The target is the transcriptional coactivator p15 (PC4) C-terminal domain-containing protein from Novosphingobium.

Target sequence: MSKHIIFERMHRGELLRVTQDTYKGTTFANFRRWYPKDGDWKAGSKGVTMPLDALPALTAALMAYHGLEVPDGLETGS

Starting antibody Fv, numbered sequentially along each chain: VH: QVQLQESGPGLVAPSQSLSITCTVSGFSLSNSWVNWVRQPPGKGLEWLGMILSSGSTYYNSALKSRLSISKDNSKSQVFLKMNSLHTDDTARYYCARLEGKGLDYWGQGTTVTVSS VL: DIVLTQSPASLSASVGETVTITCRASGNIYGSLAWYQQKQGKSPQLLVYYASRLADGVPSRFSGSGSGTQYSLKINSLQPDDFGSYYCQHFSDSLSTFGGGTKLEIK

Predicted complex (target, then binder):
Amino acid sequence: MSKHIIFERMHRGELLRVTQDTYKGTTFANFRRWYPKDGDWKAGSKGVTMPLDALPALTAALMAYHGLEVPDGLETGS
Amino acid sequence: QVQLQESGPGLVAPSQSLSITCTVSGFSLSNSWVNWVRQPPGKGLEWLGMILSSGSTYYNSALKSRLSISKDNSKSQVFLKMNSLHTDDTARYYCARLEGKGLDYWGQGTTVTVSS
Amino acid sequence: DIVLTQSPASLSASVGETVTITCRASGNIYGSLAWYQQKQGKSPQLLVYYASRLADGVPSRFSGSGSGTQYSLKINSLQPDDFGSYYCQHFSDSLSTFGGGTKLEIK
Repeated sequence: MSKHIIFERMHRGELLRVTQDTYKGTTFANFRRWYPKDGDWKAGSKGVTMPLDALPALTAALMAYHGLEVPDGLETGS
Repeated sequence: QVQLQESGPGLVAPSQSLSITCTVSGFSLSNSWVNWVRQPPGKGLEWLGMILSSGSTYYNSALKSRLSISKDNSKSQVFLKMNSLHTDDTARYYCARLEGKGLDYWGQGTTVTVSS
Repeated sequence: DIVLTQSPASLSASVGETVTITCRASGNIYGSLAWYQQKQGKSPQLLVYYASRLADGVPSRFSGSGSGTQYSLKINSLQPDDFGSYYCQHFSDSLSTFGGGTKLEIK
């Protein structure tokens, strides 16, 4: 299993992460809370996954929500 | 073995910029956070800021306008830049690793003297 | 920003005594508090993390406790090697601050 950390933020002693995970040949986005355990950060049970190819559409939606111009091609979702 | 080592200019004139490099080994900057902390002579520890695994940065709010932290994961280096130096910025500057255990590994620090 | 207030600022004690250093936060830090020891001329060393967990290699005569806004470091049976400065630090909410420090002097 491999991870690439896209985003992270501490909140009330826990860690919110967005990662790209690869598990058994499948790559997906993982939005998840992490908590400290035994001197390490551990992924918690609270979170959601989505297909990695949904991230461009999510990015476009968030840019639009903030009133930003959405670049061509970002909304493909495929 | 986890190690961090700071390298800085030693003596810098007021109004100039400070640049310090933290070179790390024994861990990956893509999986760990690095903090910058300073200590003026005879005084306590002051947190300056940190850079997360993702590259996101957070700064001491009183110093934020003068600070910039960046890194190069491939070179295992973290960089601190501070603009518009004052004599009050004279201190020993540390980099330290943050994992789930707090700041568990520290460099030996580098002294920066701001004087004309 | 969360302010950490350490008490006392300085403390003198004899070998074999038990001392307690306190750290009060201006808001809830959810146990995200560490304690450090710094001997003169040296880098700080982690003693306690998450309020009560001992770092590797730290003697069991050190203990941390607390929650919410009130935290303590207790040192039982002081040894000559325990004198120096002690600092608390929080790291909740992506910002961090240190307490002002406590200088422990051995009589």

All structures and outcomes described here are computed predictions, and none has been measured in an experiment.

Q: In the starting design, our first parent, heavy-chain G100 grazes target G39, D40 and W41. Light-chain S32 grazes target G13, and light-chain Y50 rests on target P36. What does heavy-chain G100K with light-chain S32T/Y50Q do?

A: Predicted affinity is about the same, so the parent stays. The lysine lies against target G39 and D40, and light-chain R53 reaches target D38. However, the glutamine only skims P36 and heavy-chain K101 leaves G39, so gains and losses may cancel.

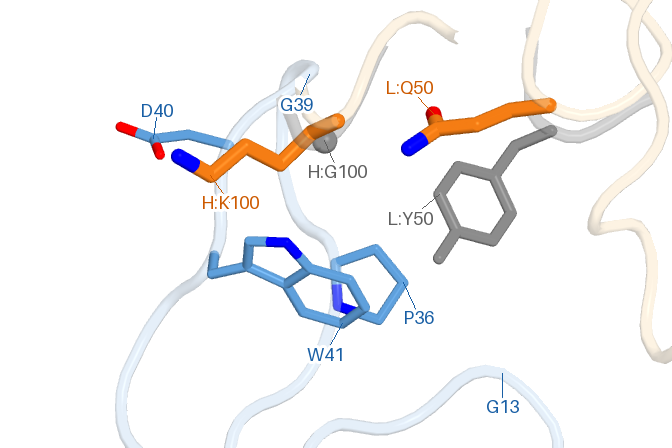
Heavy-chain G100K and light-chain Y50Q near target P36, G39 and D40, with old side chains gray, new ones orange and target residues blue. Only one of the repeated predictions is pictured each time, with dashes for its possible hydrogen bonds; the discussion ignores those that don't recur across predictions.

Q: What about heavy-chain S30T/G100Y with light-chain R53Y? All three original residues make only faint contact: S30 with target I5, G100 with target G39 to W41, and R53 with target D38.

A: Little change in affinity is expected, and the parent is kept. The heavy-chain tyrosine covers target G39 to W41 and hydrogen-bonds to the G39 backbone. That gain is perhaps offset because the other two positions lose touch and heavy-chain K101 again leaves G39.

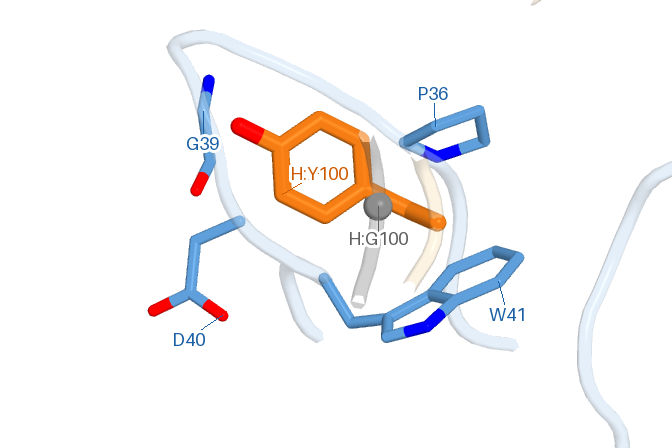
Heavy-chain G100Y beside target P36, G39, D40 and W41.

Q: Heavy-chain W33 hydrogen-bonds to target E8 and lies against E8, M10 and L15, while heavy-chain E99 sits close to target D40. How does W33I/E99T fare?

A: Predicted affinity increases, and this becomes the parent. The isoleucine keeps only the contact with target L15, the threonine brushes target G39 and W41, and light-chain D93 loses its hydrogen bond to the target R12 backbone. Relief of repulsion between two acidic side chains plausibly outweighs these losses, though neither mutation is tested alone.

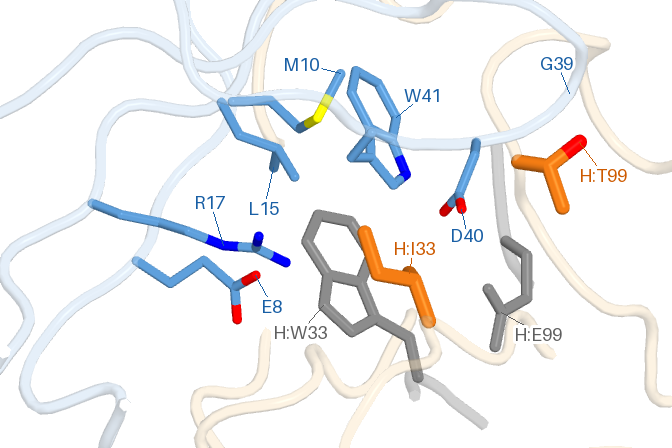
Heavy-chain W33I/E99T with target E8, M10, L15 and D40.

Q: Heavy-chain S54 touches target I5 and hydrogen-bonds to target E8, and heavy-chain L98 grazes target W41. Light-chain Y30 lies against target R12 and hydrogen-bonds to it. What follows from heavy-chain S54G/L98P with light-chain Y30M?

A: Predicted affinity decreases sharply, and the mutations are dropped. No reliable binding arrangement emerges, so there are no new contacts to inspect. Glycine and proline may disturb their loops, and methionine cannot reproduce the tyrosine's hydrogen bond.

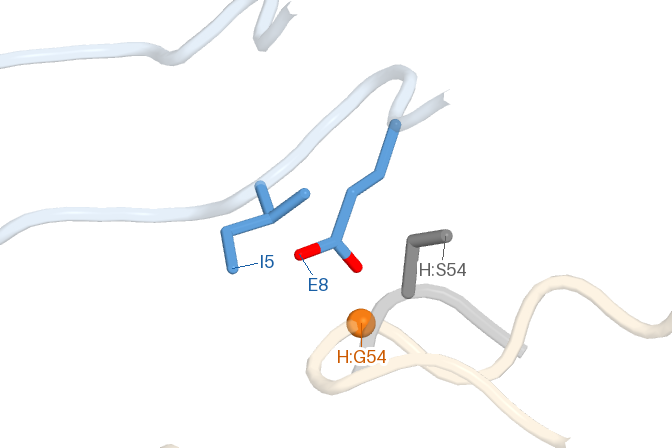
Heavy-chain S54G near target I5 and E8.

Q: Light-chain S32 makes glancing contact with target R12 and G13. What does S32A do on its own?

A: It leaves predicted affinity essentially unchanged and is not kept. Alanine still skims target G13, which suggests that the serine hydroxyl contributes little.

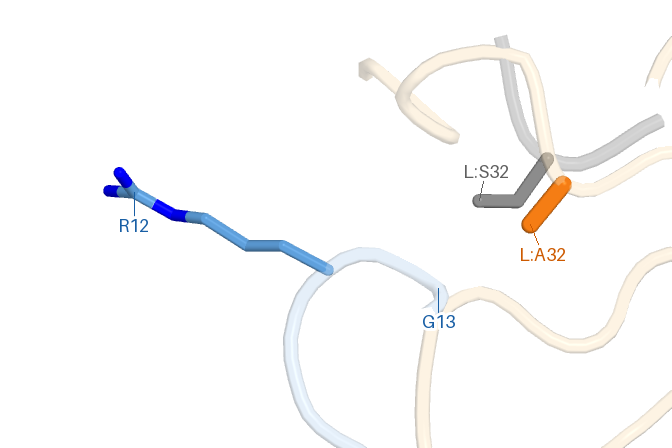
Light-chain S32A beside target R12 and G13.

Q: Heavy-chain S53 hydrogen-bonds through its backbone to target E8. Light-chain S32 brushes target R12 and G13, and light-chain F91 brushes target M10 and G13. What happens with heavy-chain S53K and light-chain S32K/F91S?

A: The combination is expected to reduce affinity greatly, with no dependable model of the complex, so the parent stands. A lysine near target R12 could be repelled, and removing the phenylalanine ring could leave its loop poorly supported.

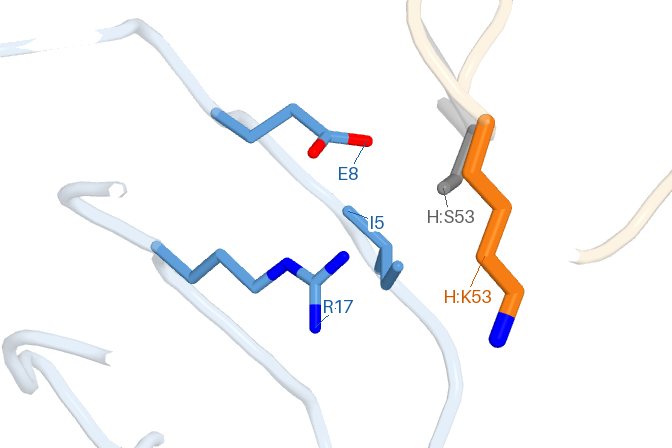
Heavy-chain S53K with target I5, E8 and R17.

Q: Heavy-chain S56 only just reaches target E8. Does S56A matter?

A: Predicted affinity holds level, and the serine stays. Alanine makes the same faint contact while others shift: heavy-chain S53 gains a hydrogen bond to target E8, for example, and light-chain S92 loses one to target G13. This hydroxyl also seems dispensable.

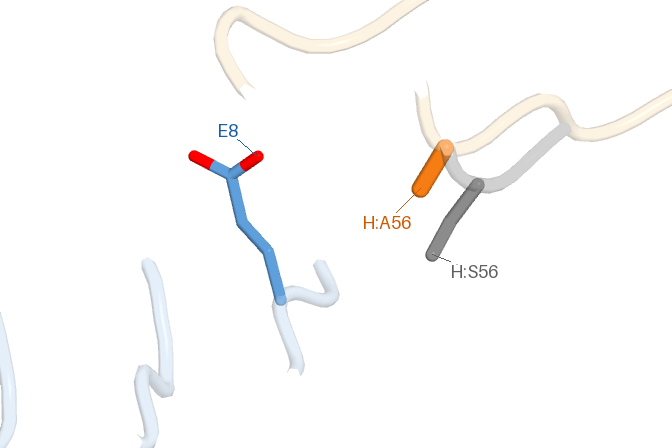
Heavy-chain S56A next to target E8.

Q: Heavy-chain M50 grazes target M10, and light-chain Y30 holds target R12 by packing and a hydrogen bond. What comes of heavy-chain M50L with light-chain Y30P?

A: A large decrease in predicted affinity rules the pair out, and the antibody cannot be placed with confidence. Proline may both forfeit the hold on target R12 and bend the loop, although the leucine could share the blame.

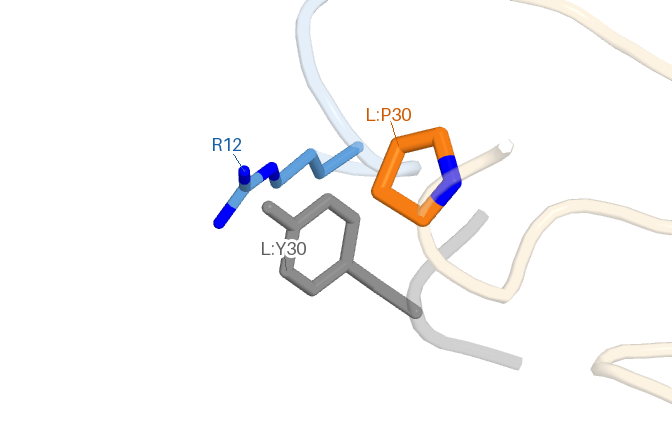
Light-chain Y30P beside target R12.

Q: Light-chain S94 hydrogen-bonds to the backbone of target M10, a residue that heavy-chain M50 also brushes. Heavy-chain G100 skims target P36, G39 and W41. How does heavy-chain M50I/G100L with light-chain S94F compare?

A: Predicted affinity decreases steeply, the bound position is uncertain, and the parent remains. Phenylalanine replaces a hydrogen-bonding group with bulk, which is one likely cause. The leucine's size is a weaker explanation, since lysine and tyrosine fit there in earlier trials.

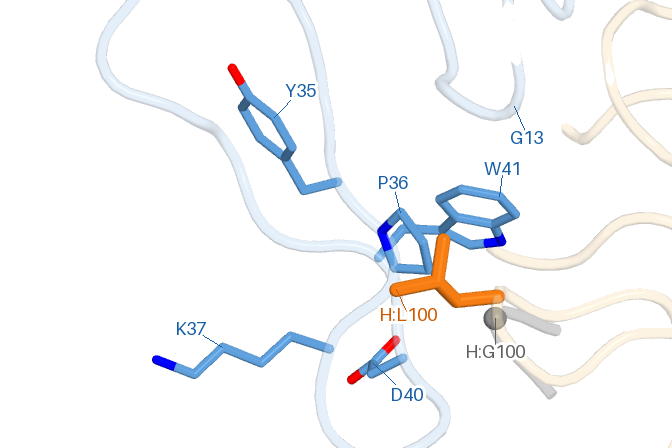
Heavy-chain G100L laid onto the parent's pose, near target P36, D40 and W41.

Q: Suppose heavy-chain M50V joins light-chain S92R/S94F. The methionine and S94 both meet target M10, while S92 forms backbone-to-backbone hydrogen bonds with target R12 and G13. What is the result?

A: This set is also expected to reduce affinity severely and is discarded, with no trustworthy complex to examine. The new arginine may be repelled by target R12. Yet this trial and the previous one share both S94F and the loss of heavy-chain M50, so the causes cannot be separated.

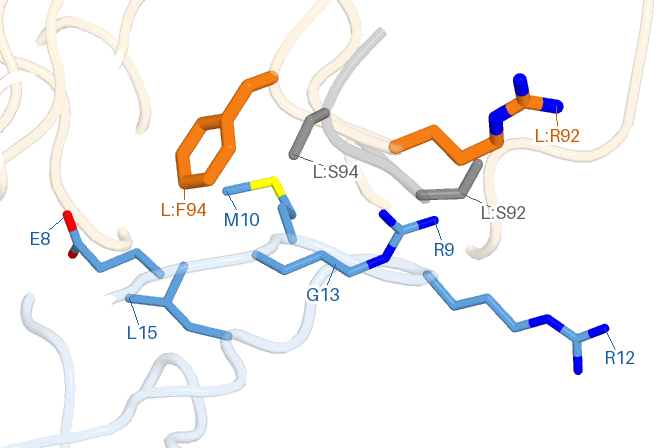
Light-chain S92R/S94F with target R9, M10, R12 and G13.

Q: Heavy-chain L52 rests on target E8, light-chain Y50 rests on target P36, and light-chain S94 bonds to the target M10 backbone. What about heavy-chain L52K with light-chain Y50W/S94L?

A: The parent is retained, because predicted affinity decreases greatly. Again no convincing complex forms. A bulky, nonpolar replacement for light-chain S94 is a recurring suspect, now with heavy-chain M50 intact, but the lysine or tryptophan may also fit poorly.

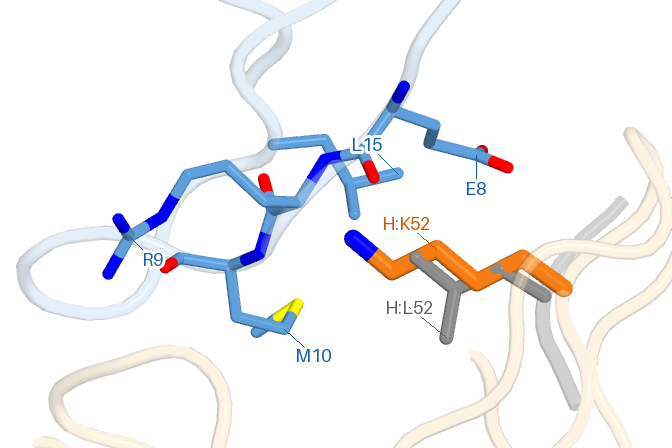
Heavy-chain L52K laid onto the parent's pose, with target E8, R9, M10 and L15.

Q: Heavy-chain G100 still makes only light contact with target P36, G39 and W41. What does G100A do alone?

A: It is expected to enhance affinity and is carried forward. Alanine nestles against target P36, G39, D40 and W41. Heavy-chain M50 and L98 also close onto target M10, and heavy-chain S54 onto target F7. A methyl group probably fills a small gap without displacing heavy-chain K101, whose contact is lost in the lysine and tyrosine variants.

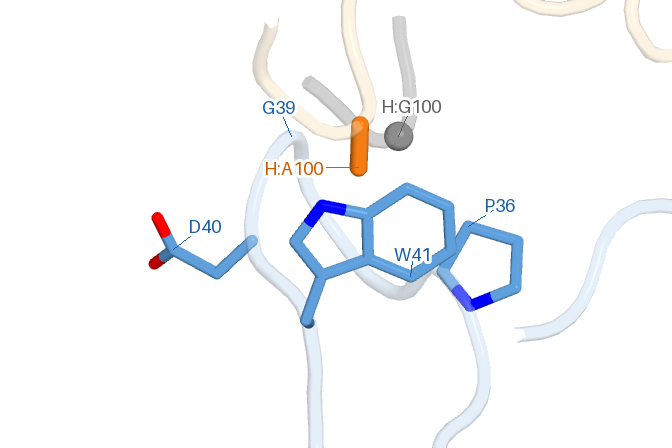
Heavy-chain G100A among target P36, G39, D40 and W41.

Q: Heavy-chain L52 lies against target E8, and heavy-chain Y58 hydrogen-bonds to that residue's backbone. Where does L52G/Y58R lead?

A: Predicted affinity decreases, so neither mutation is kept. Glycine hardly reaches target E8, the arginine sits near target R9, and heavy-chain S54 comes away from target I5 and F7. Lost packing and repulsion between positive charges are the likely costs.

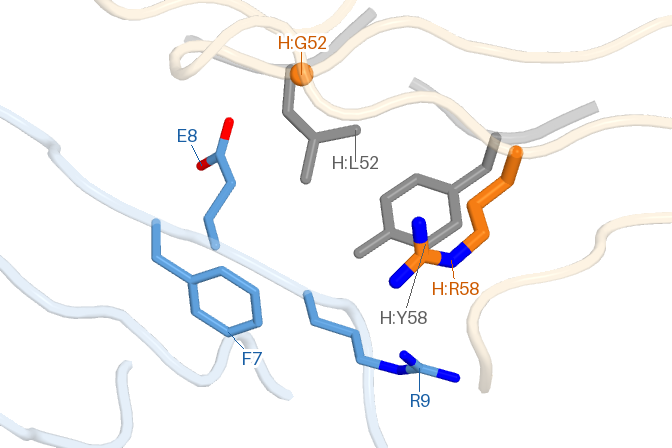
Heavy-chain L52G/Y58R beside target F7, E8 and R9.

Q: The backbone of heavy-chain S53 bonds to target E8, light-chain S94 bonds to the target M10 backbone, and light-chain L95 has no lasting target contact. What does heavy-chain S53T with light-chain S94T/L95H bring?

A: Predicted affinity hardly moves, and the parent stays. Heavy-chain T53 adds contact with target I5 and a hydrogen bond to E8. Light-chain T94 trades its hydrogen bond for contact with target R9, which also forms a salt bridge with light-chain D93. Lost heavy-chain packing on target F7 and M10 may balance these gains.

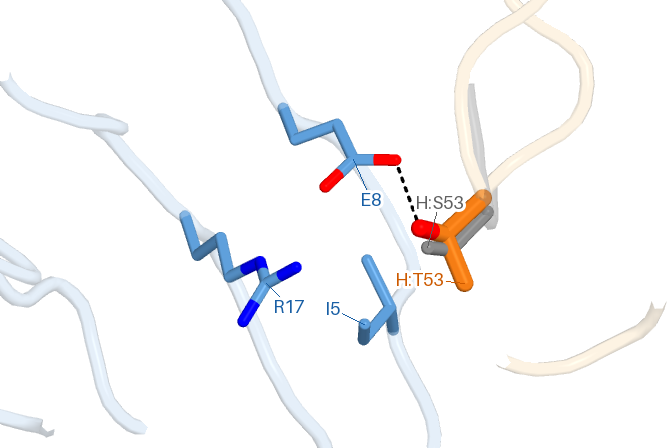
Heavy-chain S53T with target I5, E8 and R17.

Q: Heavy-chain L52 rests on target E8, light-chain Y30 holds target R12, and light-chain F91 skims target M10 and G13. How does heavy-chain L52F with light-chain Y30L/F91V fare?

A: It is expected to reduce affinity substantially and is set aside. The new phenylalanine spreads over target E8, R9, M10 and L15, and the valine meets M10. However, the new leucine scarcely reaches target R12, and light-chain S92 loses its backbone bond to that arginine. The hold on R12 may matter more than the added contacts.

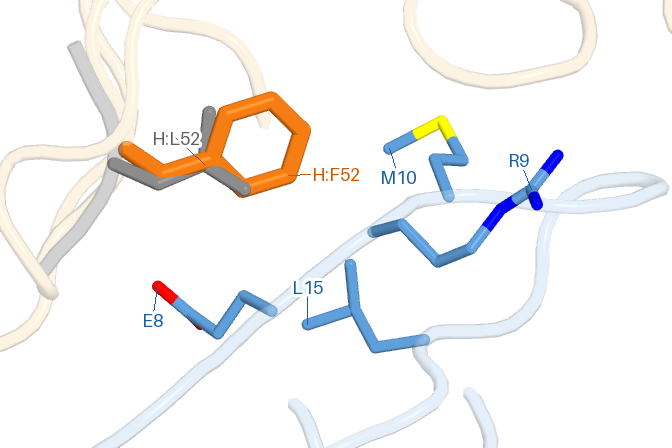
Heavy-chain L52F near target E8, R9, M10 and L15.

Q: Heavy-chain S54 touches target I5 and F7 and bonds through its backbone to target E8. Light-chain S94 bonds to the target M10 backbone, while light-chain L95 makes no steady contact. What happens with heavy-chain S54A and light-chain S94D/L95I?

A: Predicted affinity increases, giving a new parent. The aspartate keeps the hydrogen bond, lies against target M10 and forms a salt bridge with target R9. The alanine sits on target I5, I6 and F7, while the isoleucine stays out of contact. Charge pairing and a better nonpolar match probably help, even though heavy-chain M50 and L98 loosen from target M10.

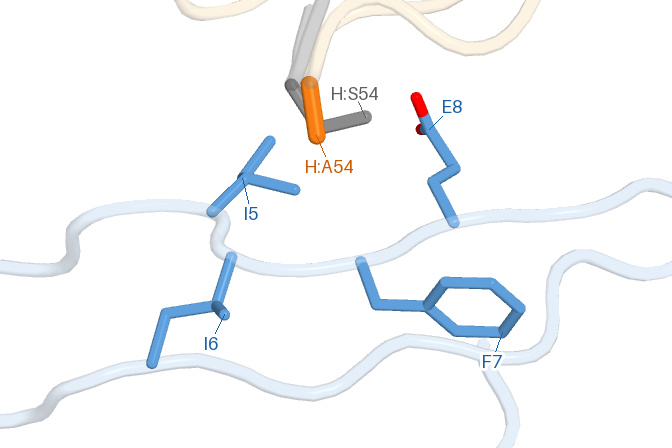
Heavy-chain S54A beside target I5, I6, F7 and E8.

Q: Light-chain Y50 rests on target P36, light-chain F91 brushes target M10 and G13, and light-chain D93 also brushes M10. What does Y50Q/F91Y/D93N do?

A: These mutations are expected to enhance affinity and are kept. The glutamine still rests on target P36, and the other two only graze target M10, so the contacts do not explain the gain.

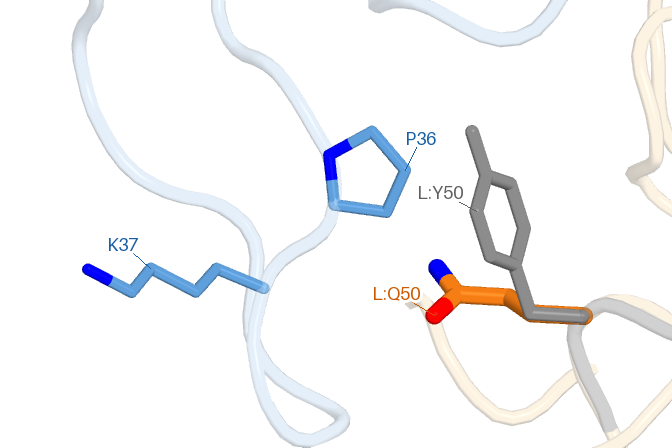
Light-chain Y50Q next to target P36 and K37.

That design is the best overall, with predicted affinity far above the start and a confidently modelled interface. It carries heavy-chain W33I/S54A/E99T/G100A and light-chain Y50Q/F91Y/D93N/S94D/L95I.

Final sequence: VH: QVQLQESGPGLVAPSQSLSITCTVSGFSLSNSIVNWVRQPPGKGLEWLGMILSAGSTYYNSALKSRLSISKDNSKSQVFLKMNSLHTDDTARYYCARLTAKGLDYWGQGTTVTVSS VL: DIVLTQSPASLSASVGETVTITCRASGNIYGSLAWYQQKQGKSPQLLVYQASRLADGVPSRFSGSGSGTQYSLKINSLQPDDFGSYYCQHYSNDISTFGGGTKLEIK

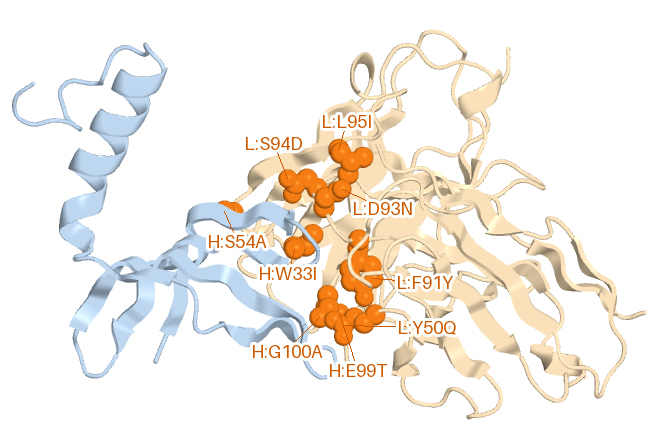
The whole final complex, with the target pale blue, the antibody pale orange and side chains that differ from the start as orange spheres.

Along the target strand from I5 to M10, the predictions favor compact nonpolar side chains and well-placed polar ones. Heavy-chain A54 covers target I5 to F7, heavy-chain I33 and L52 lie against target E8, and heavy-chain S53 hydrogen-bonds to it. Light-chain position 94 suits a small polar residue, with aspartate able to engage both target R9 and the M10 backbone. At the adjoining target loop, the favored arrangement keeps light-chain Y30 against target R12 and the light-chain S92 backbone paired with target R12 and G13.

Around target P36 to W41, the predictions favor alanine at heavy-chain position 100, the only gain traced to a single mutation, with a neutral residue at position 99. Heavy-chain K101 and light-chain Y49 rest on target G39, light-chain Q50 meets target P36, and light-chain R53 forms a salt bridge with target D38.

The predictions argue against an acid near target D40, a positive charge near target R9 or R12, bulky nonpolar residues at light-chain position 94, and shrinking the aromatic residue at light-chain position 91. They also discourage replacing light-chain Y30 or heavy-chain M50 or L52. Each of these cautions comes from combined mutations and remains an inference.